# Designing a nanobody against a bacterial Clp R domain-containing protein

The target is a bacterial Clp R domain-containing protein, possibly a single domain of it: MTGPEPLRLTEILTTSSAVANYLGQPEVTAGHMLSAIAILRGEMTMESLGRPVSPLVSRIQGGGGAEPRVRELAQRWFARLGGDVGAALDDVQLASFLEELYGLTSET

The starting nanobody, numbered sequentially along its chain: QVQLVESGGGLVQPGGRLRLSCAASGFNISYFTMQWYRQSPGTERELVAAISANGGSTDYGDSVKGRFTISRDNAKTTVYLEMNSLKPEDTATYYCSARFFWLDYWGRGTQVTVSS

Folding the sequences together gives this model.
Amino acid sequence: MTGPEPLRLTEILTTSSAVANYLGQPEVTAGHMLSAIAILRGEMTMESLGRPVSPLVSRIQGGGGAEPRVRELAQRWFARLGGDVGAALDDVQLASFLEELYGLTSET
Amino acid sequence: QVQLVESGGGLVQPGGRLRLSCAASGFNISYFTMQWYRQSPGTERELVAAISANGGSTDYGDSVKGRFTISRDNAKTTVYLEMNSLKPEDTATYYCSARFFWLDYWGRGTQVTVSS
Repeated sequence: MTGPEPLRLTEILTTSSAVANYLGQPEVTAGHMLSAIAILRGEMTMESLGRPVSPLVSRIQGGGGAEPRVRELAQRWFARLGGDVGAALDDVQLASFLEELYGLTSET
Repeated sequence: QVQLVESGGGLVQPGGRLRLSCAASGFNISYFTMQWYRQSPGTERELVAAISANGGSTDYGDSVKGRFTISRDNAKTTVYLEMNSLKPEDTATYYCSARFFWLDYWGRGTQVTVSS
């Protein structure tokens, strides 16, 4: 299928870590994951998040952890995808994944 | 369904050796950094050994360096810890961990007791 570019769980996890690190934040949030998906889909750039935090602040190892509900979401989807971080999410799966993420951000 | 199960723990005399195994089920460990941690009652969990996803890099805690060897067999989805020259201070519950960025999993642990 040559439709929208499929996203892989590995790309979502690595890019969300990079977003948190770019912002100098230690834990990945649902917002970081939404930004990561938008970046991977070409809908925004890392630079659109603002200026990166200085290298010294980024050494707080942003994205080395995740908020509990975000971590649980990722664990559920990892299992659902057969325990394979290289698995691609089809359109239905990505829509469900996004719905769960949006639900988490609305609880701020 | 994603699970790490440690085995190979037991009671051994000082100077002895043990081989711990960590079998992964429900996922492929080839993307994961695999680690061994240990914890004694009343202490914080400490890193014992780590091995990169491709097996090209290893790291060890200072107290075990030169005595313990971590290895992995991705085809068998298993990680090993060879423990030689065991000391009473190595007595702990040993935990296997898999990490891919902020995604992590832990086993329930296996007990190692080094006592005369």

None of these nanobodies has been made or assayed; all structures and outcomes are computed predictions.

Candidate 1. F27V/W102V leaves predicted binding about level with the start, which remains the working design. In CDR3, the binder's W102 lies among target residues including L13, V28, M33, A66 and A74, and hydrogen-bonds to S16 and the L13 backbone. Valine reaches only V28 and A66. In CDR1, the binder's V27 keeps the target's F78 but loses G83. Some neighboring contacts also disappear, while the binder's F101 gains one with the target's S17. That so much contact can go at no clear cost suggests that tryptophan is not essential here.

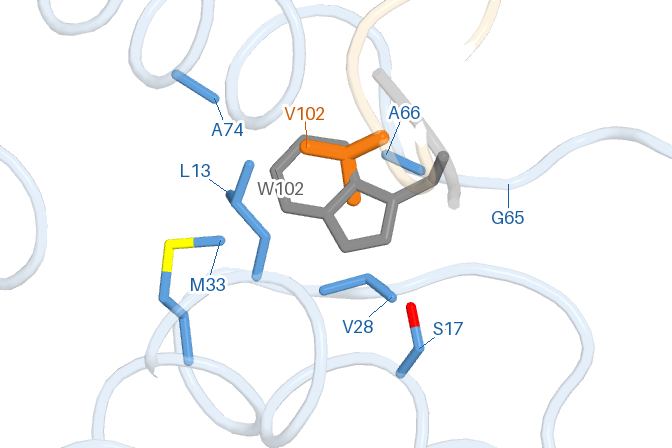
W102V beside target L13, V28, M33 and A66, with the old side chain in gray, the new one in orange and target residues in blue. Dashes in these pictures mark polar contacts in a single prediction; only those that persist from model to model count as bonds in the text.

Candidate 2. F32I/L103E/D104L is expected to hurt badly. In the working design, F32 of CDR1 touches the target's F78, L103 nestles among the target's L13, A74, Q75 and F78, and D104 makes a backbone hydrogen bond to Q75. The variant cannot be placed reliably, so its contacts are unknown. Forcing a charged glutamate into the mostly nonpolar surroundings of L103 is a plausible cause, though the other substitutions may contribute.

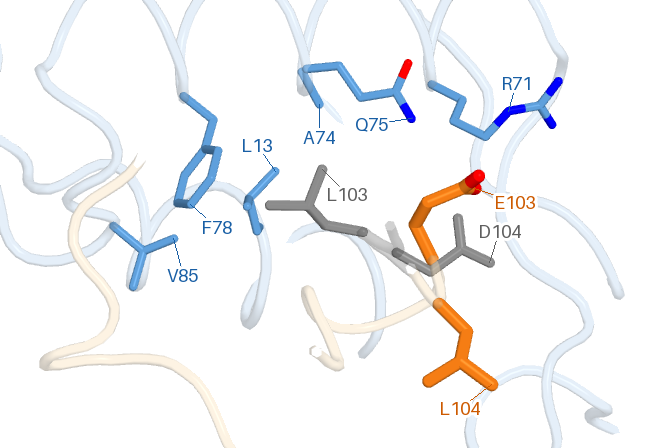
L103E and D104L, with target L13, A74, Q75 and F78.

Candidate 3. With L103F alone, the nanobody is far less likely to bind, by the model. No dependable complex emerges, although phenylalanine is hydrophobic like the leucine it replaces. The space between the target's helical residues L13, A74, Q75 and F78 therefore seems to select for shape too: a branched leucine fits where a larger, rigid ring may not.

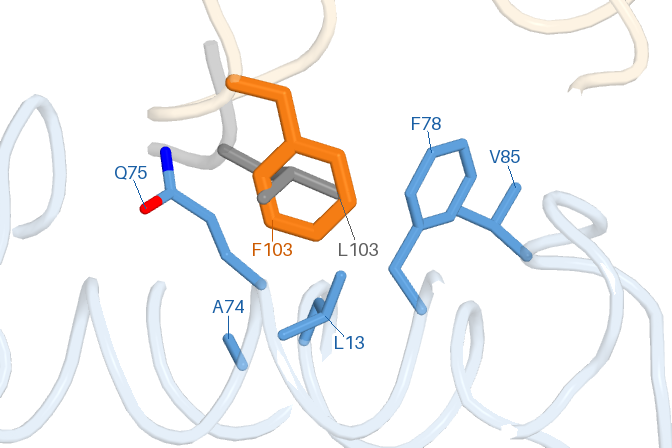
L103F among target L13, A74, Q75, F78 and V85.

Candidate 4. Y31F makes no appreciable difference in silico and is not adopted. Either ring at this CDR1 position rests against the target's V85. The substitution removes only a hydroxyl, which a nonpolar contact with valine would presumably not need.

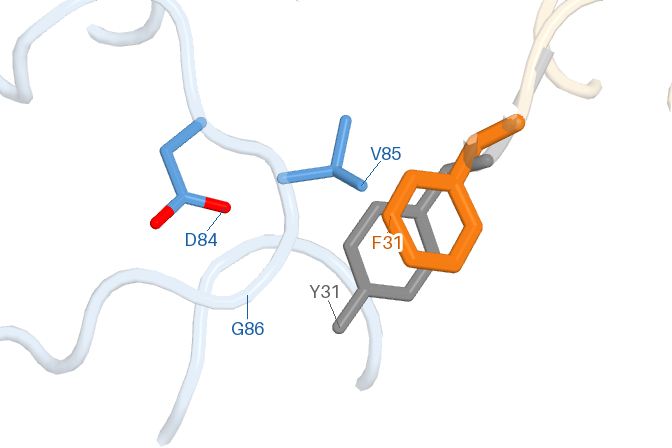
Y31F next to target D84, V85 and G86.

Candidate 5. For Y105H, the predicted effect is strongly negative. At the end of CDR3, the binder's Y105 lies against the target's Q75 and F78 and hydrogen-bonds to the Q75 backbone. With histidine, the model finds no convincing binding arrangement. Its smaller, more polar ring may cover this stretch of helix poorly.

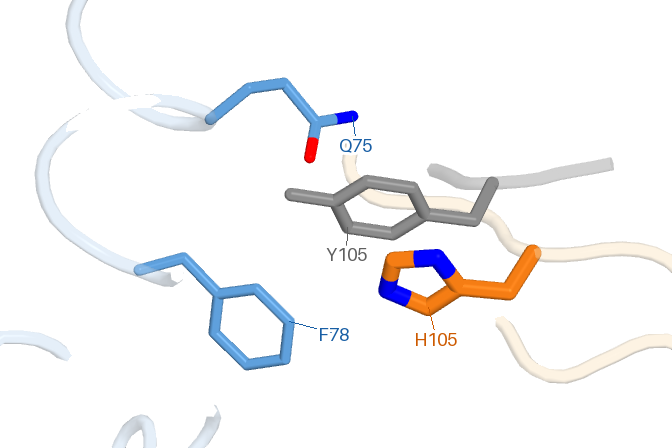
Y105H with target Q75 and F78.

Candidate 6. F27N/F100L/W102F underperforms in silico by a wide margin. It alters the binder's F27, beside the target's F78 and G83; its F100, which spans the target's T10, L13, T14 and V85; and its W102, in the hollow around the target's V28. The variant's placement is too uncertain to interpret. Since candidate 1 tolerates smaller residues at 27 and 102, suspicion falls on the polar asparagine or the lost ring at 100, but neither is tested alone.

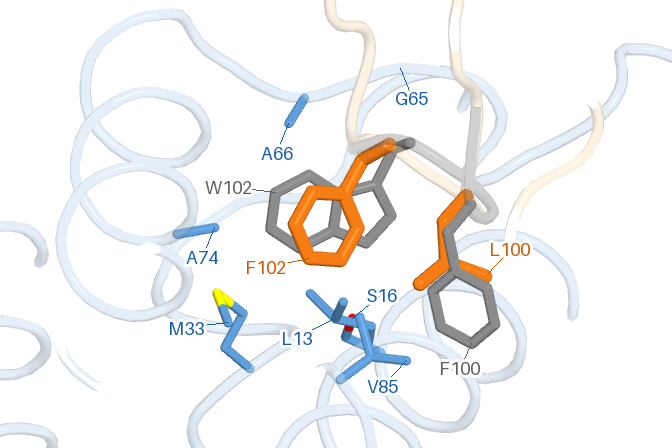
W102F and F100L overlaid on the earlier design's pose, with target L13, S16, M33, A66 and V85.

Candidate 7. Y105T is expected to hurt severely, and yields no trustworthy complex. Threonine retains a hydroxyl, but is probably too short to reproduce tyrosine's reach across the target's Q75 and F78. Together with the histidine result, this suggests that neither a small ring nor a hydroxyl is enough at binder position 105.

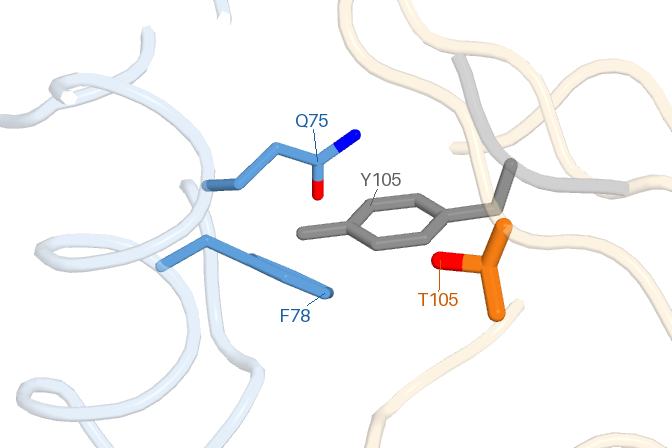
Y105T beside target Q75 and F78.

Candidate 8. The predicted effect of F27Y/D104G is negative, so the start is still the working design. The binder's Y27 meets the target's F78 and G83 just as phenylalanine does, and G104 preserves the backbone hydrogen bond to the target's Q75. The contacts thus do not explain the decline. Glycine might loosen CDR3, or the added hydroxyl might be awkward to accommodate.

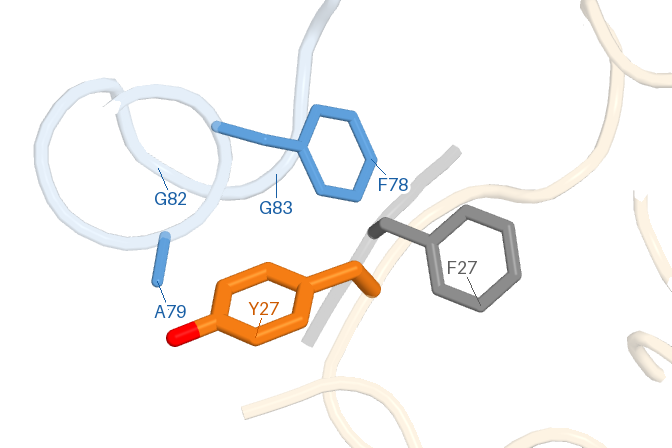
F27Y near target F78, A79, G82 and G83.

Candidate 9. N28Y/W102I outperforms the start in silico and becomes the working design. The binder's I102 gives up tryptophan's hydrogen bonds and its reach to the target's M33, but still touches L13, V28, A66 and A74 and adds a backbone hydrogen bond to R71. In CDR1, Y28 only grazes the target's G83, with which N28 shares a backbone hydrogen bond. As in candidate 1, the binder's F101 gains the target's S17, while its F32 and F100 lose V85 and T14, respectively. A compact aliphatic side chain may suit the nonpolar hollow, but the gain belongs to both substitutions together.

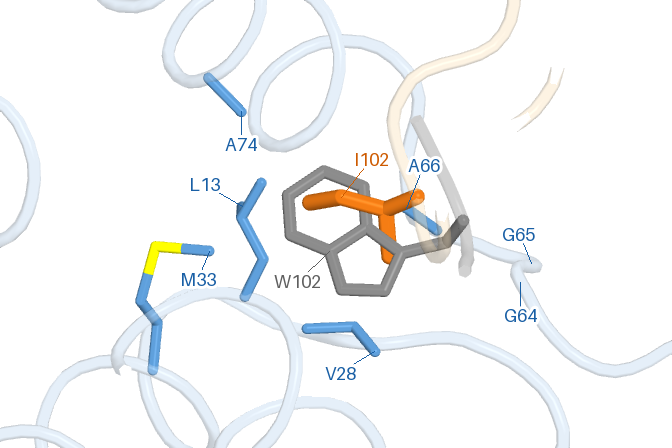
W102I among target L13, V28, M33, A66 and A74.

Candidate 10. G26Y/I102L is predicted to be roughly neutral, and the working design stays. Binder position 26 remains at the fringe of the target's G82 and G83, even with a large ring. The binder's L102 keeps isoleucine's nonpolar partners and touches the target's R71, though without the backbone hydrogen bond. The hollow appears to accept either isomer.

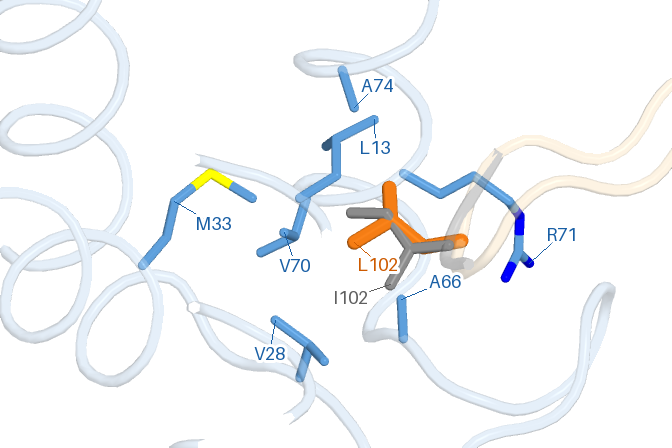
I102L with target L13, V28, A66, R71 and A74.

Candidate 11. F32I/Y105M makes binding much less likely, by the model. The binder's I32 scarcely reaches the target's F78, against which F32 sits, and M105 holds on to F78 but loses the target's Q75. Both replacements are hydrophobic, so the loss may reflect a need for broad aromatic surfaces around this helix. Their separate shares are unknown.

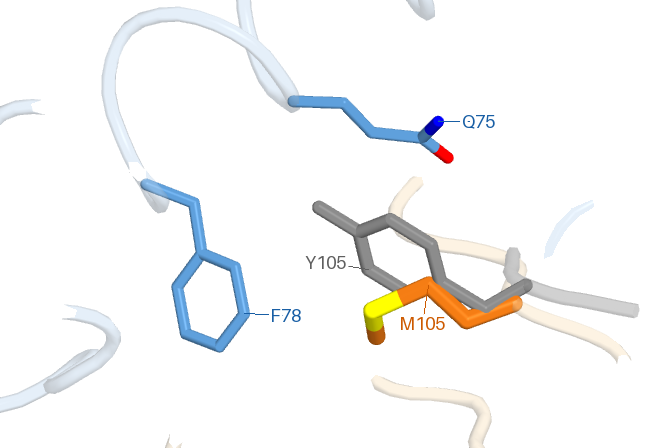
Y105M alongside target Q75 and F78.

Candidate 12. F32L/F100M/Y105F underperforms heavily in silico, with no credible docking to inspect. It removes the binder rings that meet the target's F78 (from position 32) and L13 and V85 (from 100), plus the hydroxyl at 105. In the current working design Y105 touches the target's Q75 without a hydrogen bond, so the lost rings are a tempting explanation, although Y105F cannot be cleared.

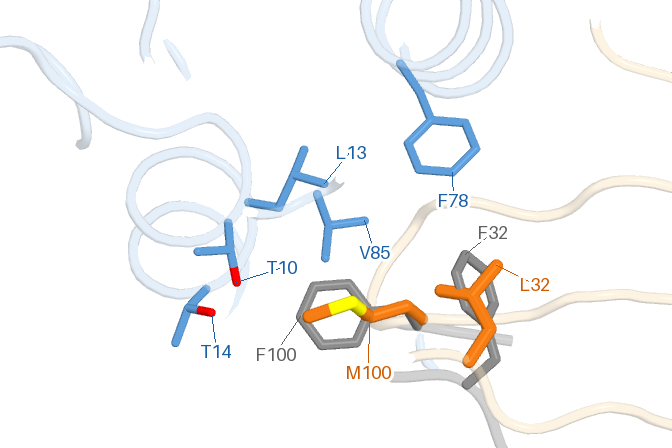
F100M and F32L, with target T10, L13, T14, F78 and V85.

Candidate 13. F101P is expected to help, and joins N28Y/W102I in the working design. Proline in CDR3 keeps the contact with the target's T14 and gives up S17. Its neighbors adjust: the binder's F100 regains T14, while I102 loses the target's A74 and the hydrogen bond to R71. The gain is attributable to this one substitution, yet the contacts do not obviously account for it. Because proline restricts backbone rotation, it may favor a loop shape that suits the target.

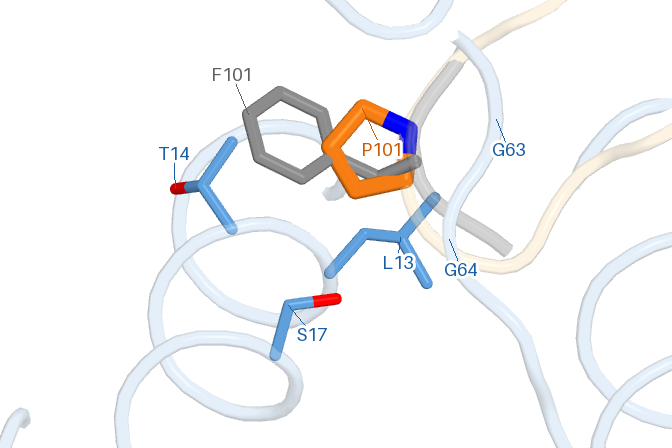
F101P near target L13, T14, S17, G63 and G64.

Candidate 14. Y28T/R99K/P101F comes out about even in silico and is set aside. In the working design, Y28 now shares a backbone hydrogen bond with the target's G83 and touches D84; threonine merely brushes G83. In CDR3, K99 loses arginine's contact with the target's G62. Restored F101 recovers the target's S17 and forms a backbone hydrogen bond with G64, and the neighboring changes of candidate 13 reverse. Proline's advantage may therefore depend on context, or the other substitutions may offset its removal.

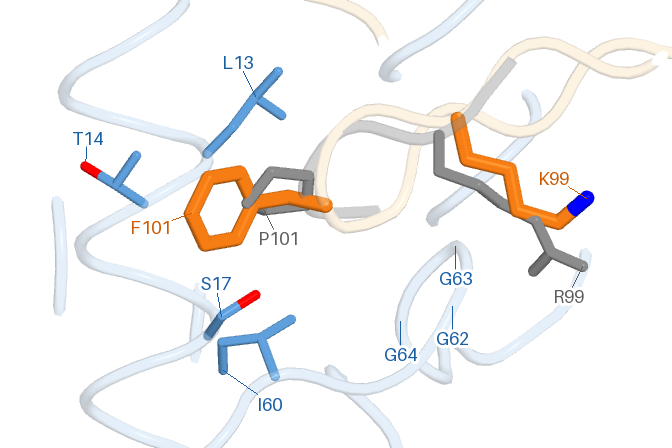
P101F and R99K, with target T14, S17, G62 and G64.

Candidate 15. With G26R/R99E/D104E the predicted effect is positive, and all three substitutions enter the working design. Where the binder's R99 touches the target's G62, E99 lies against G63 and hydrogen-bonds to its backbone. Glycine-rich loops leave their backbone amides accessible, which could make glutamate a good partner. The binder's R26 stays marginal to the target's G82 and G83, and E104 keeps the backbone bond to Q75. Position 99 shows the clearest structural change, but the altered charge at 26 or longer side chain at 104 could also matter.

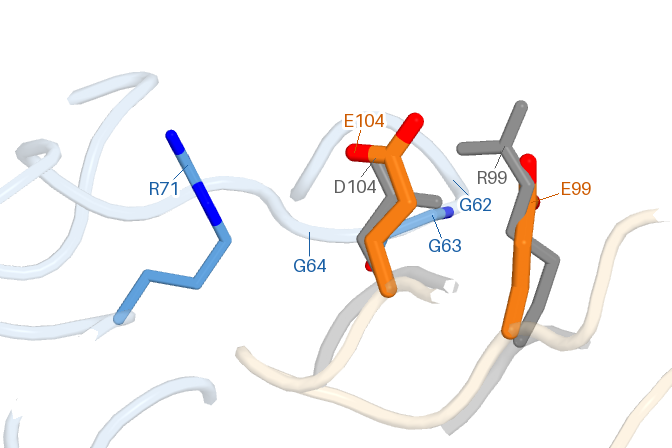
R99E and D104E, with target G62, G63, G64 and R71.

Candidate 16. F100T/I102H/E104S is far less likely to bind, according to the model, which settles on no reliable orientation. In the working design, F100 covers the target's T10, L13, T14 and V85, while I102 meets L13, V28 and A66 and shares a backbone hydrogen bond with G64. Polar replacements probably match these largely nonpolar surfaces poorly. The binder's E104 bonds to the target's Q75 through its backbone, which serine could also do, though an effect there is not excluded.

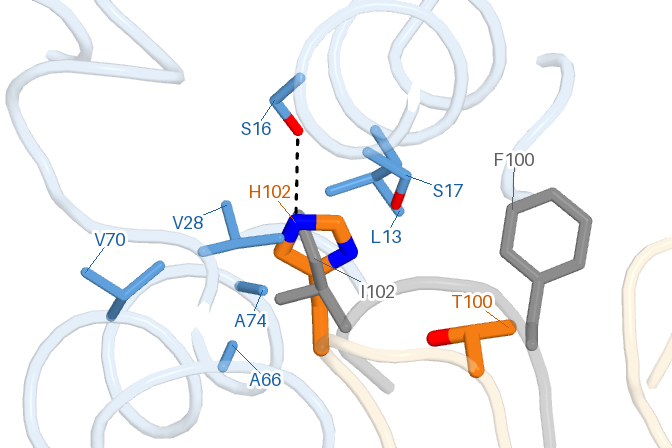
I102H and F100T, with target L13, S16, V28, A66 and A74.

Candidate 17. F27N/Y31R/I102L is expected to hurt greatly and is not kept. The binder's N27 loses steady contact with the target's F78 and G83, and R31 retains V85 but not G86. L102 stays in its hollow, with a backbone bond to the target's G63 instead of G64. The whole nanobody shifts: its Y28 trades the G83 hydrogen bond for contact with F78, and its A50 and S57 meet the target's I60. Since I102L is tolerated in candidate 10, replacing the CDR1 rings with polar side chains is the likelier cause.

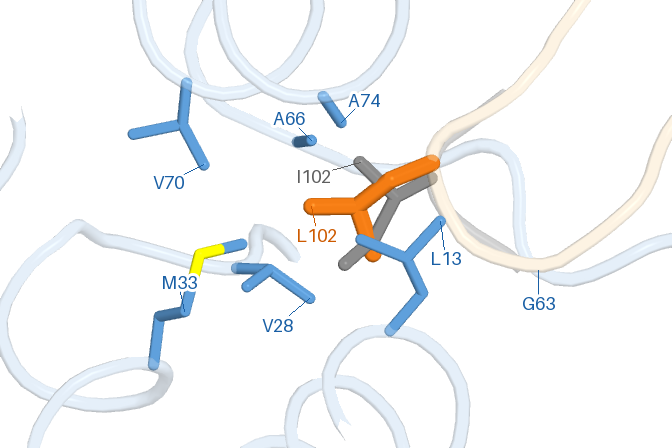
I102L amid target L13, V28, G63, A66 and A74.

The best design overall is candidate 15, which carries G26R/N28Y/R99E/F101P/W102I/D104E. It far outperforms the start in silico, and its interface is modelled with confidence.

Its sequence: QVQLVESGGGLVQPGGRLRLSCAASRFYISYFTMQWYRQSPGTERELVAAISANGGSTDYGDSVKGRFTISRDNAKTTVYLEMNSLKPEDTATYYCSAEFPILEYWGRGTQVTVSS

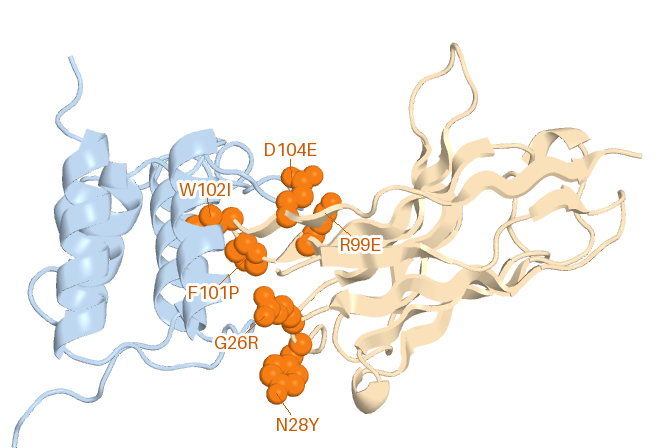
The final complex, with the target in pale blue, the binder in pale orange and side chains that differ from the start as orange spheres.

Against this target, the predictions favor a hydrophobic CDR3 with carefully matched shapes. The firmest evidence is for the binder's L103, between the target's L13, A74, Q75 and F78, and its Y105, across Q75 and F78, since single substitutions at either are very costly. Binder position 102 appears well served by isoleucine or leucine against the target's L13, V28 and A66. Phenylalanine is favored at 100, bridging the target's L13 helix and V85, and at 32, beside F78, although both are only ever replaced in combinations. In CDR1, a nonpolar residue at 27 and either tyrosine or phenylalanine at 31 complete the cover over the target's F78 and V85.

Around that core, the favored design meets the target's loops through their backbone, pairing binder Y28 with G83, E99 with G63 and I102 with G64. Proline at 101 is predicted to help, without being indispensable. The predictions argue against a bulky ring at 103 or a smaller polar residue at 105 and, less directly, against charge at 103, polar residues at 27, 100 or 102, and stripping away the aromatic rings that surround the target's F78.